Q: A lone phenylalanine is the only aromatic residue in a helical site on this target, a DUF4398 domain-containing protein from Pseudomonas.

The target sequence is: MPTKAPVKPLDQRALEAETRASLWLADGNQAREAGRTVKAERCFQKAQFWLDRANLLSDQAERPGPAQ

The starting design, an 84-residue minibinder, is: MEEELSEEDLDELEKRLDKILASSALRHFRIMLFIILRFLRKGKISPKRALRWTRRFGEKAIKQNPGGEKEIREAVRAVVEVLQ

The two are predicted to dock like this:
Amino acid sequence: MPTKAPVKPLDQRALEAETRASLWLADGNQAREAGRTVKAERCFQKAQFWLDRANLLSDQAERPGPAQ
Amino acid sequence: MEEELSEEDLDELEKRLDKILASSALRHFRIMLFIILRFLRKGKISPKRALRWTRRFGEKAIKQNPGGEKEIREAVRAVVEVLQ
């Protein structure tokens, strides 16, 4: 039970964002199989948002220079 | 050797991935790869980042669908061959 990391590291936050992207993809695929094309597209857009955020966090974790 | 990939290379890769990951159980992973390649086409990520995500999401997909391991590893290999 890890209880000694009150502030999440950037790489952990990146992995969490990747997980959220994966979950939105699963929801989008389910919607597409059900014929809900508009909902599927929105889910895929949310997945792309979370993957984009994962990219930013990973980049900062590898080379944190100025944290802007 | 970090030249930008041609659209034709990526189009062929996507057609190959459609074949490799045709099973409905693997569709989630196929769509993830297409999103990764879209980020690559837009210049949002480097080939190195795309490969790292491909491998990581491939491992997740195998854990979720162990029966598709062969197809998933083949798809990962195809992406590696094109992007490295």

How should I read the comparisons?

A: Every structure and binding effect here is a model prediction, not an experimental finding. Each variant puts substitutions into the template, meaning the best binder so far, and is compared with it. The first template is the starting design, which has no reliable modelled position on the target.

Q: I'm deciding whether to order the variant with R49->S and W53->R. Does it bind better or worse than the template?

A: Worse; predicted binding drops. Binder helix 3 trades an arginine for a small serine and a tryptophan for an arginine. Neither design docks convincingly, so contacts cannot explain the drop.

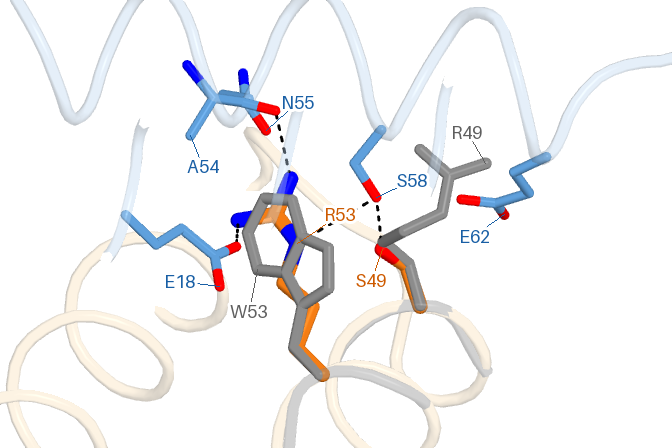
R49->S and W53->R near target E18, A54, N55, S58 and E62, with the old binder laid onto the new pose, old side chains gray, new ones orange and target residues blue. Throughout, dashed lines are the polar contacts of just the one model drawn; only those that persist from model to model count as bonds in the text.

Q: Suppose I35->V and W53->F were present. Would this be a poorer binder?

A: Yes, a poorer one in the prediction. Both side chains, in helices 2 and 3 respectively, stay hydrophobic but shrink. The binding geometry remains uncertain, and their effects cannot be separated.

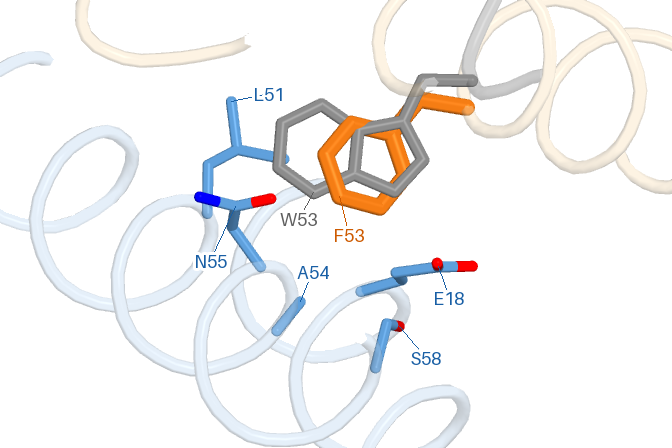
W53->F near target E18, L51, A54, N55 and S58.

Q: Do I45->V and R49->Y leave affinity intact?

A: No, computed affinity drops. A loop residue loses a methyl group, and helix 3 swaps a positive charge for an aromatic ring. Neither complex is clear enough to show why that hurts.

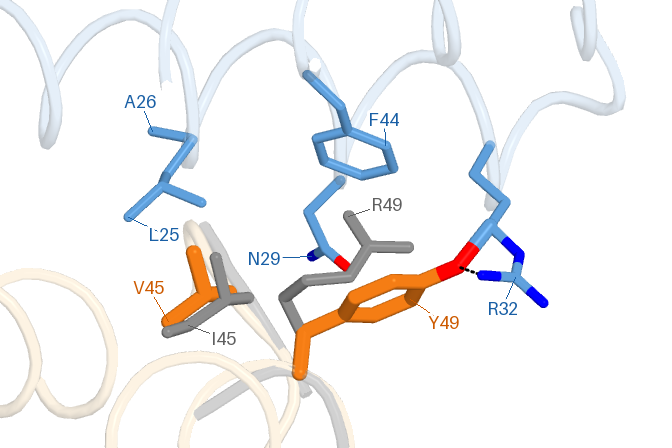
I45->V and R49->Y with target L25, A26, N29, R32 and F44, the old binder laid onto the new pose.

Q: Is the variant with F39->V and R49->K better or worse?

A: Worse, by prediction. Helix 2 loses a ring, while position 49 keeps its charge on a different group. With no trustworthy placement before or after, neither substitution can be singled out.

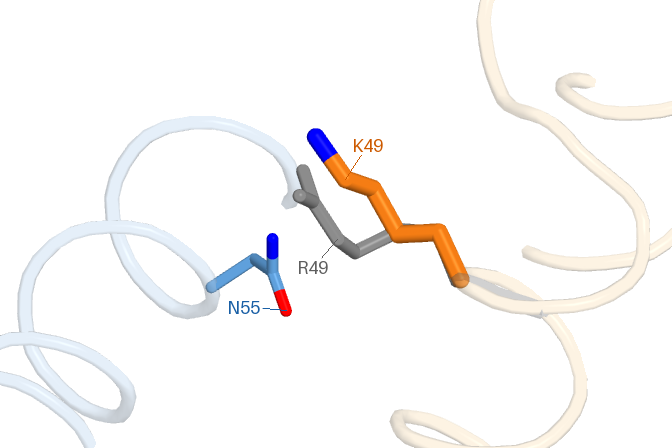
R49->K near target N55, with the old binder laid onto the new pose.

Q: Would F39->R alone make a poorer binder?

A: Yes, it is expected to bind less well. A charged, flexible chain replaces the hydrophobic ring on helix 2. That suggests the ring is useful, though its partners are unresolved in this template.

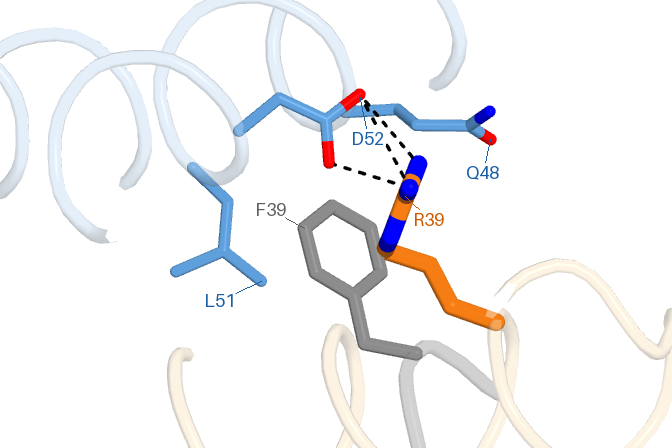
F39->R near target Q48, L51 and D52.

Q: Does K44->L leave affinity intact?

A: No, modelled affinity falls. The binder's loop exchanges a positive charge for a hydrocarbon side chain, again without dependable contacts to interpret.

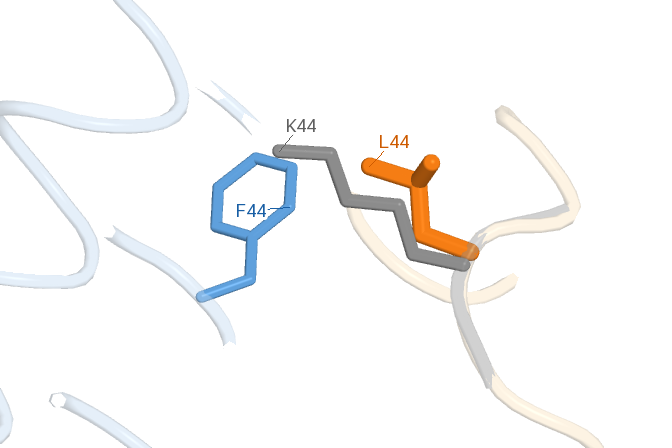
K44->L near target F44, with the old binder laid onto the new pose.

Q: Does the A25->G variant bind better or worse?

A: Neither; predicted binding is about the same. Removing this methyl group from helix 2 leaves the docking unsettled, and the starting design remains the template.

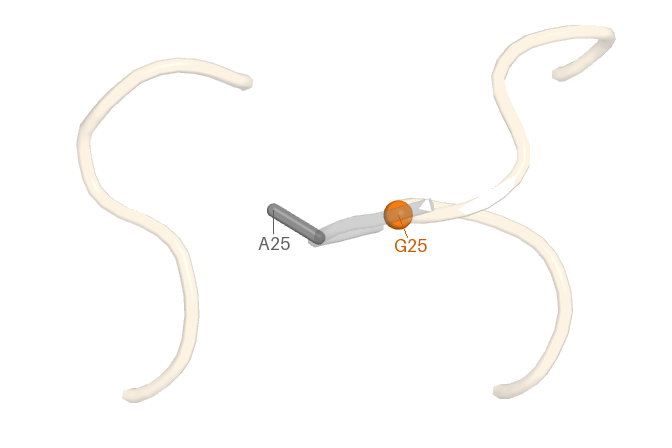
A25->G, with no target residue close enough to draw.

Q: Suppose K60->F were present. Would binding be poorer?

A: No, it is computed to be about as good as before. An aromatic ring in place of this helix 3 lysine still gives no definite placement, and it is not kept.

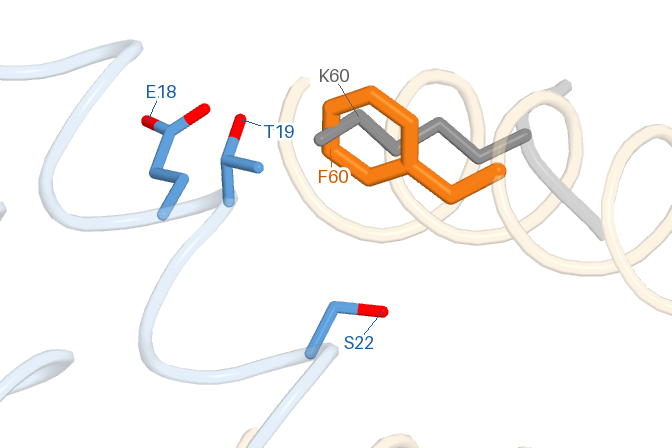
K60->F near target E18, T19 and S22.

Q: Does K60->M leave affinity intact?

A: Predicted affinity actually increases. The binder now takes a well-defined position, with its M60 resting against target T19. Phenylalanine also removes the charge without helping, so methionine's slim, flexible shape probably matters. K60->M joins the template.

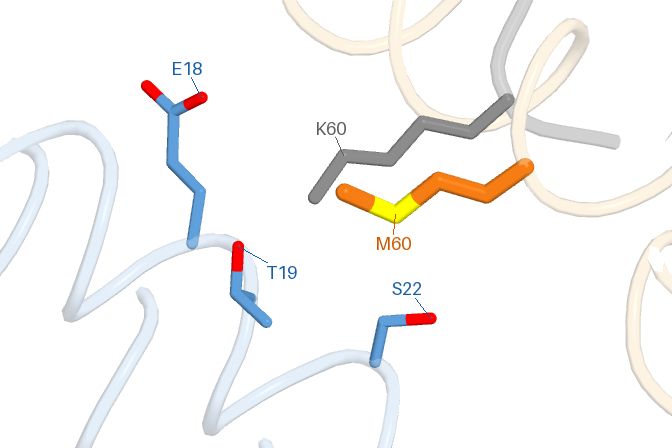
K60->M near target E18, T19 and S22.

Q: If I order I35->F on that template, should I expect better or worse binding?

A: Better; modelled binding improves. On helix 2, I35 only grazes target L25, Q48 and L51, whereas F35 packs against Q48 and L51. The larger side chain plausibly fills a gap. Elsewhere, binder S24 gains a backbone hydrogen bond to target N29, and binder F39 takes over from I45 in packing against target N55. I35->F is carried forward.

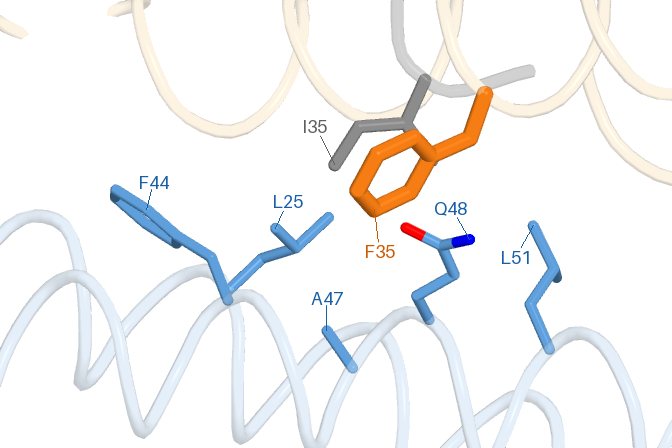
I35->F near target L25, F44, A47, Q48 and L51.

Q: Would K44->R make this a poorer binder?

A: Yes, according to the prediction. At this loop position, both lysine and arginine form a salt bridge with target D52 and a backbone hydrogen bond to target N55, so the contacts do not explain the loss.

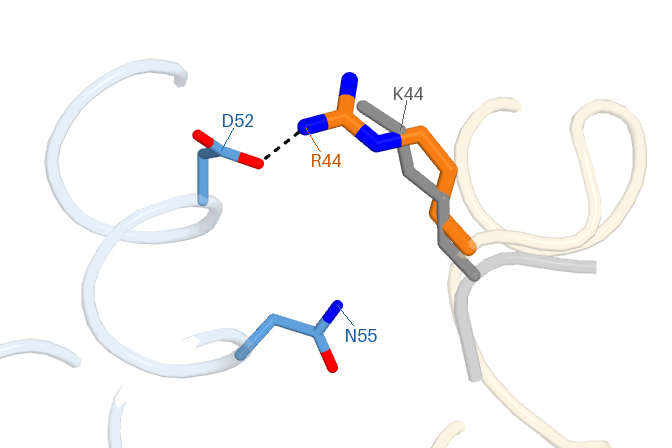
K44->R near target D52 and N55.

Q: Does W53->R by itself leave affinity intact?

A: No, predicted affinity drops sharply. From helix 3, W53 hydrogen-bonds to target E18 and lies against E18, L51, A54 and N55. With arginine, the binder has no reliable placement. Arginine could pair with a glutamate, but it presumably cannot replace a broad ring that both covers hydrophobic surface and donates a hydrogen bond.

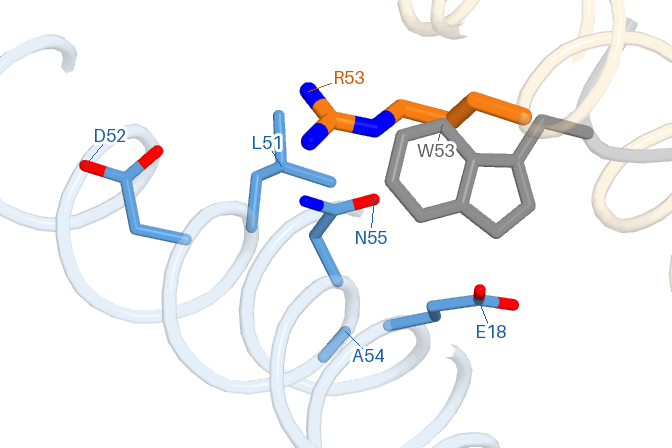
W53->R near target E18, L51, D52, A54 and N55.

Q: Is the F39->L variant better or worse than the template?

A: Far worse in computed binding. Binder F39 sits against target L51, D52 and N55, and with leucine the docking becomes uncertain. Hydrophobicity alone seems insufficient here; the ring's reach and flat face probably count.

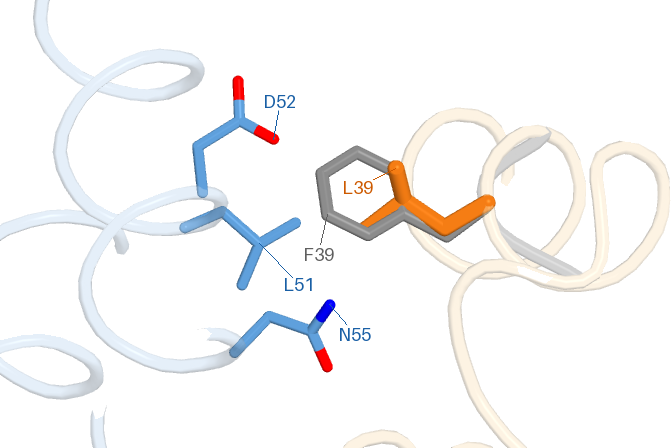
F39->L near target L51, D52 and N55, with the variant laid onto the earlier design's pose.

Q: Suppose A25->M and R52->Q were present. Would the binder be poorer?

A: Yes, much poorer by prediction. Binder A25 on helix 2 just brushes target N29, and R52 on helix 3 forms a salt bridge with target E18. Neither replacement holds a steady contact. The binder also loses the hydrogen bonds from S24 to target N29 and from R56 to the backbone of target L15, while I45 replaces F39 against target N55. The lost charge or the added bulk could be responsible.

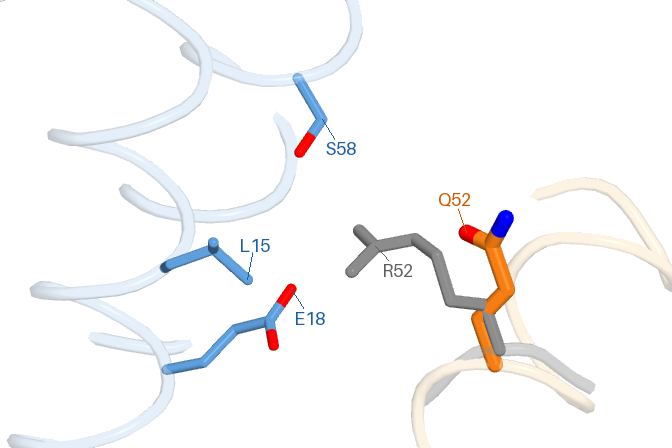
R52->Q near target L15, E18 and S58.

Q: Does R49->L leave affinity intact?

A: No, modelled affinity falls steeply. R49 on helix 3 forms salt bridges with target D59 and E62, hydrogen-bonds to N55 and leans on S58. Leucine can make none of those polar bonds, and the variant has no settled position. This acidic patch appears to suit arginine, consistent with the earlier paired substitutions at 49.

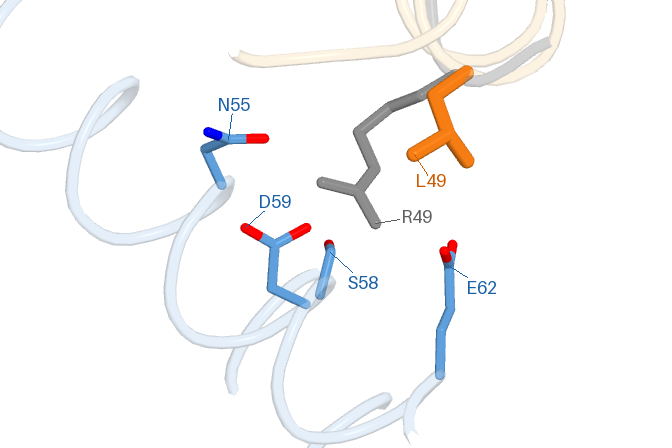
R49->L near target N55, S58, D59 and E62, with the variant laid onto the earlier design's pose.

Q: Would an F39->K variant bind better or worse?

A: Far worse, the prediction says. Lysine still touches target L51 and forms a salt bridge with target D52, but no longer packs against N55. Binder K44 loses its own bridge to D52, and binder R56 loses its hydrogen bond to the target L15 backbone. The new charge pair may simply displace an existing one at the cost of the ring.

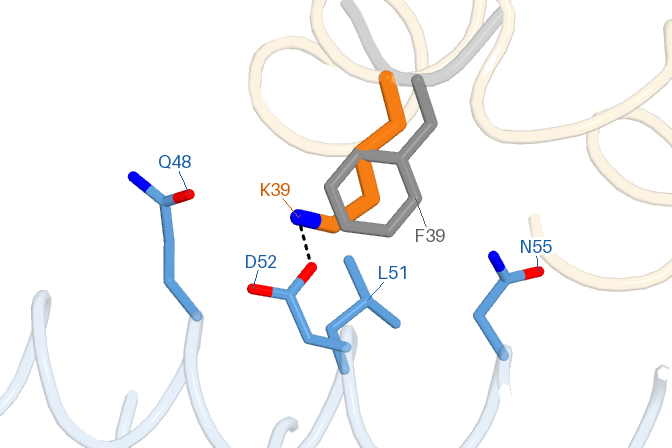
F39->K near target Q48, L51, D52 and N55.

Q: With K44->H and I45->H, would this be a poorer binder?

A: Yes, it is expected to be much poorer. In the template's loop, K44 bonds with target D52 and N55, while I45 only skims N55. The variant cannot be placed with confidence. Histidine is shorter than lysine and mostly neutral, so losing the salt bridge is a plausible cause, though I45->H may contribute.

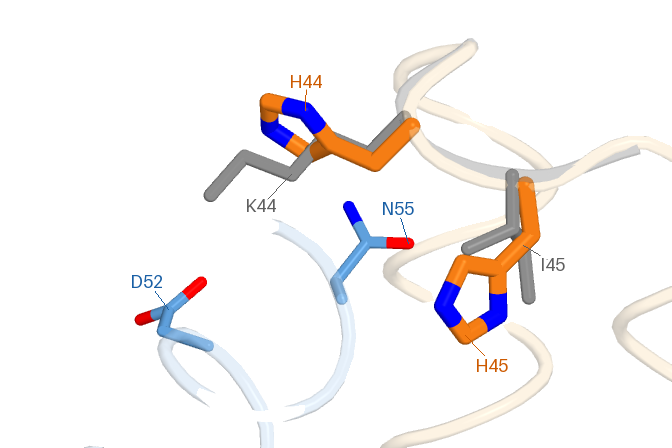
K44->H and I45->H near target D52 and N55, with the variant laid onto the earlier design's pose.

Q: Does Q64->F leave affinity intact?

A: No, computed affinity drops a long way. Q64 on helix 3 lightly touches target S22 and A26, and phenylalanine finds no lasting partner. Helix 2 contacts change too: binder I31 and F35 gain packing on target N29 and L25 respectively, but binder S24 loses its hydrogen bond to N29, and binder R27 and H28 stop packing on target R32 and L25. The bulky ring may disturb how the binder sits.

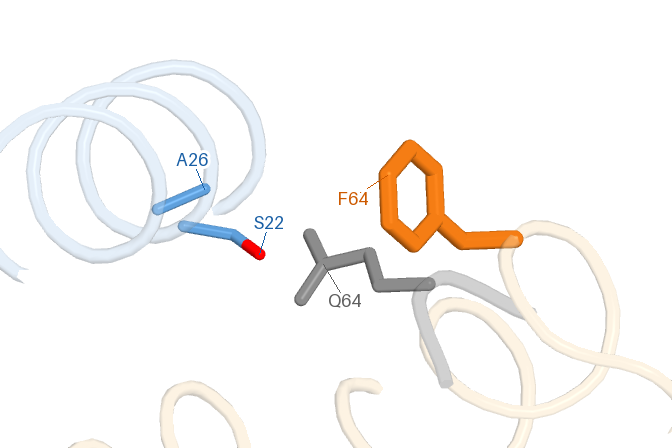
Q64->F near target S22 and A26.

Q: Does the variant with R27->W and H28->N bind better or worse?

A: Better; predicted binding improves. On helix 2, R27 hydrogen-bonds to target N29 but lies against target R32, another positive charge. W27 gives up that bond and packs against target N29, R32 and F44, the lone phenylalanine. Binder N28 touches target L25, A26 and N29 just as histidine does, and binder F35 gains packing on L25. Less repulsion and broader packing are likely reasons, but neither substitution is tested alone. Both are kept.

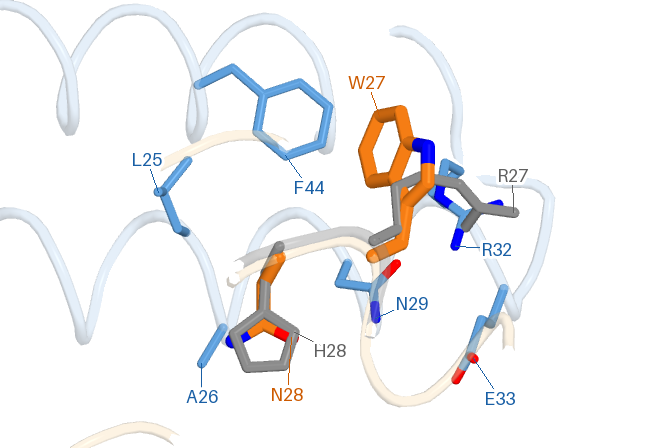
R27->W and H28->N near target L25, A26, N29, R32, E33 and F44.

Q: Which design is best overall?

A: The one carrying R27->W, H28->N, I35->F and K60->M. Its predicted binding is far better than the starting design's, and its interface is modelled with confidence.

Its sequence is: MEEELSEEDLDELEKRLDKILASSALWNFRIMLFFILRFLRKGKISPKRALRWTRRFGEMAIKQNPGGEKEIREAVRAVVEVLQ

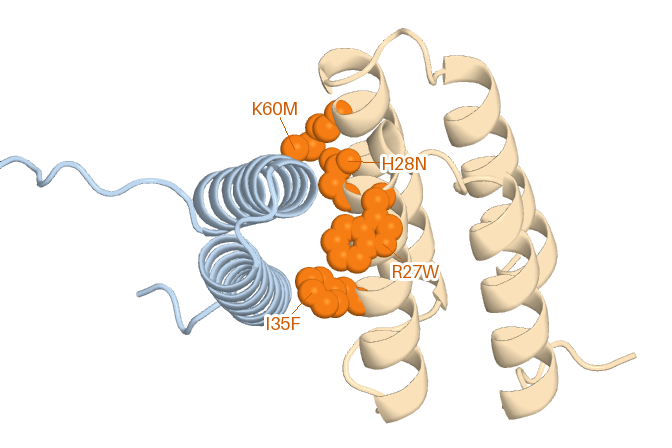
The whole final complex, with the target pale blue, the binder pale orange and side chains that differ from the start as orange spheres.

Q: So what does this target want from a binder?

A: The predictions favor aromatic side chains around target L51. Binder F35, F39 and W53 all meet it, and every variant replacing F39 or W53 fares worse. Binder M32 and F57 pack there too, though neither is varied. Flexible methionine suits binder position 60, beside target T19 and S22, while tryptophan at 27, accompanied by asparagine at 28, suits the patch around target N29, R32 and F44.

Around that core, the predictions favor positive binder residues facing the target's acids: K44 at D52, R49 at D59 and E62, and R52 and the untested R56 at E18. They also favor keeping binder Q64, which hydrogen-bonds to target S22 in the final design.

They argue against smaller or charged replacements for the central rings, against removing those salt bridges, and against a bulky ring at 64. A positive charge beside target R32 is probably best avoided. Even conservative substitutions need care, since K44->R keeps the same contacts and still lowers predicted binding.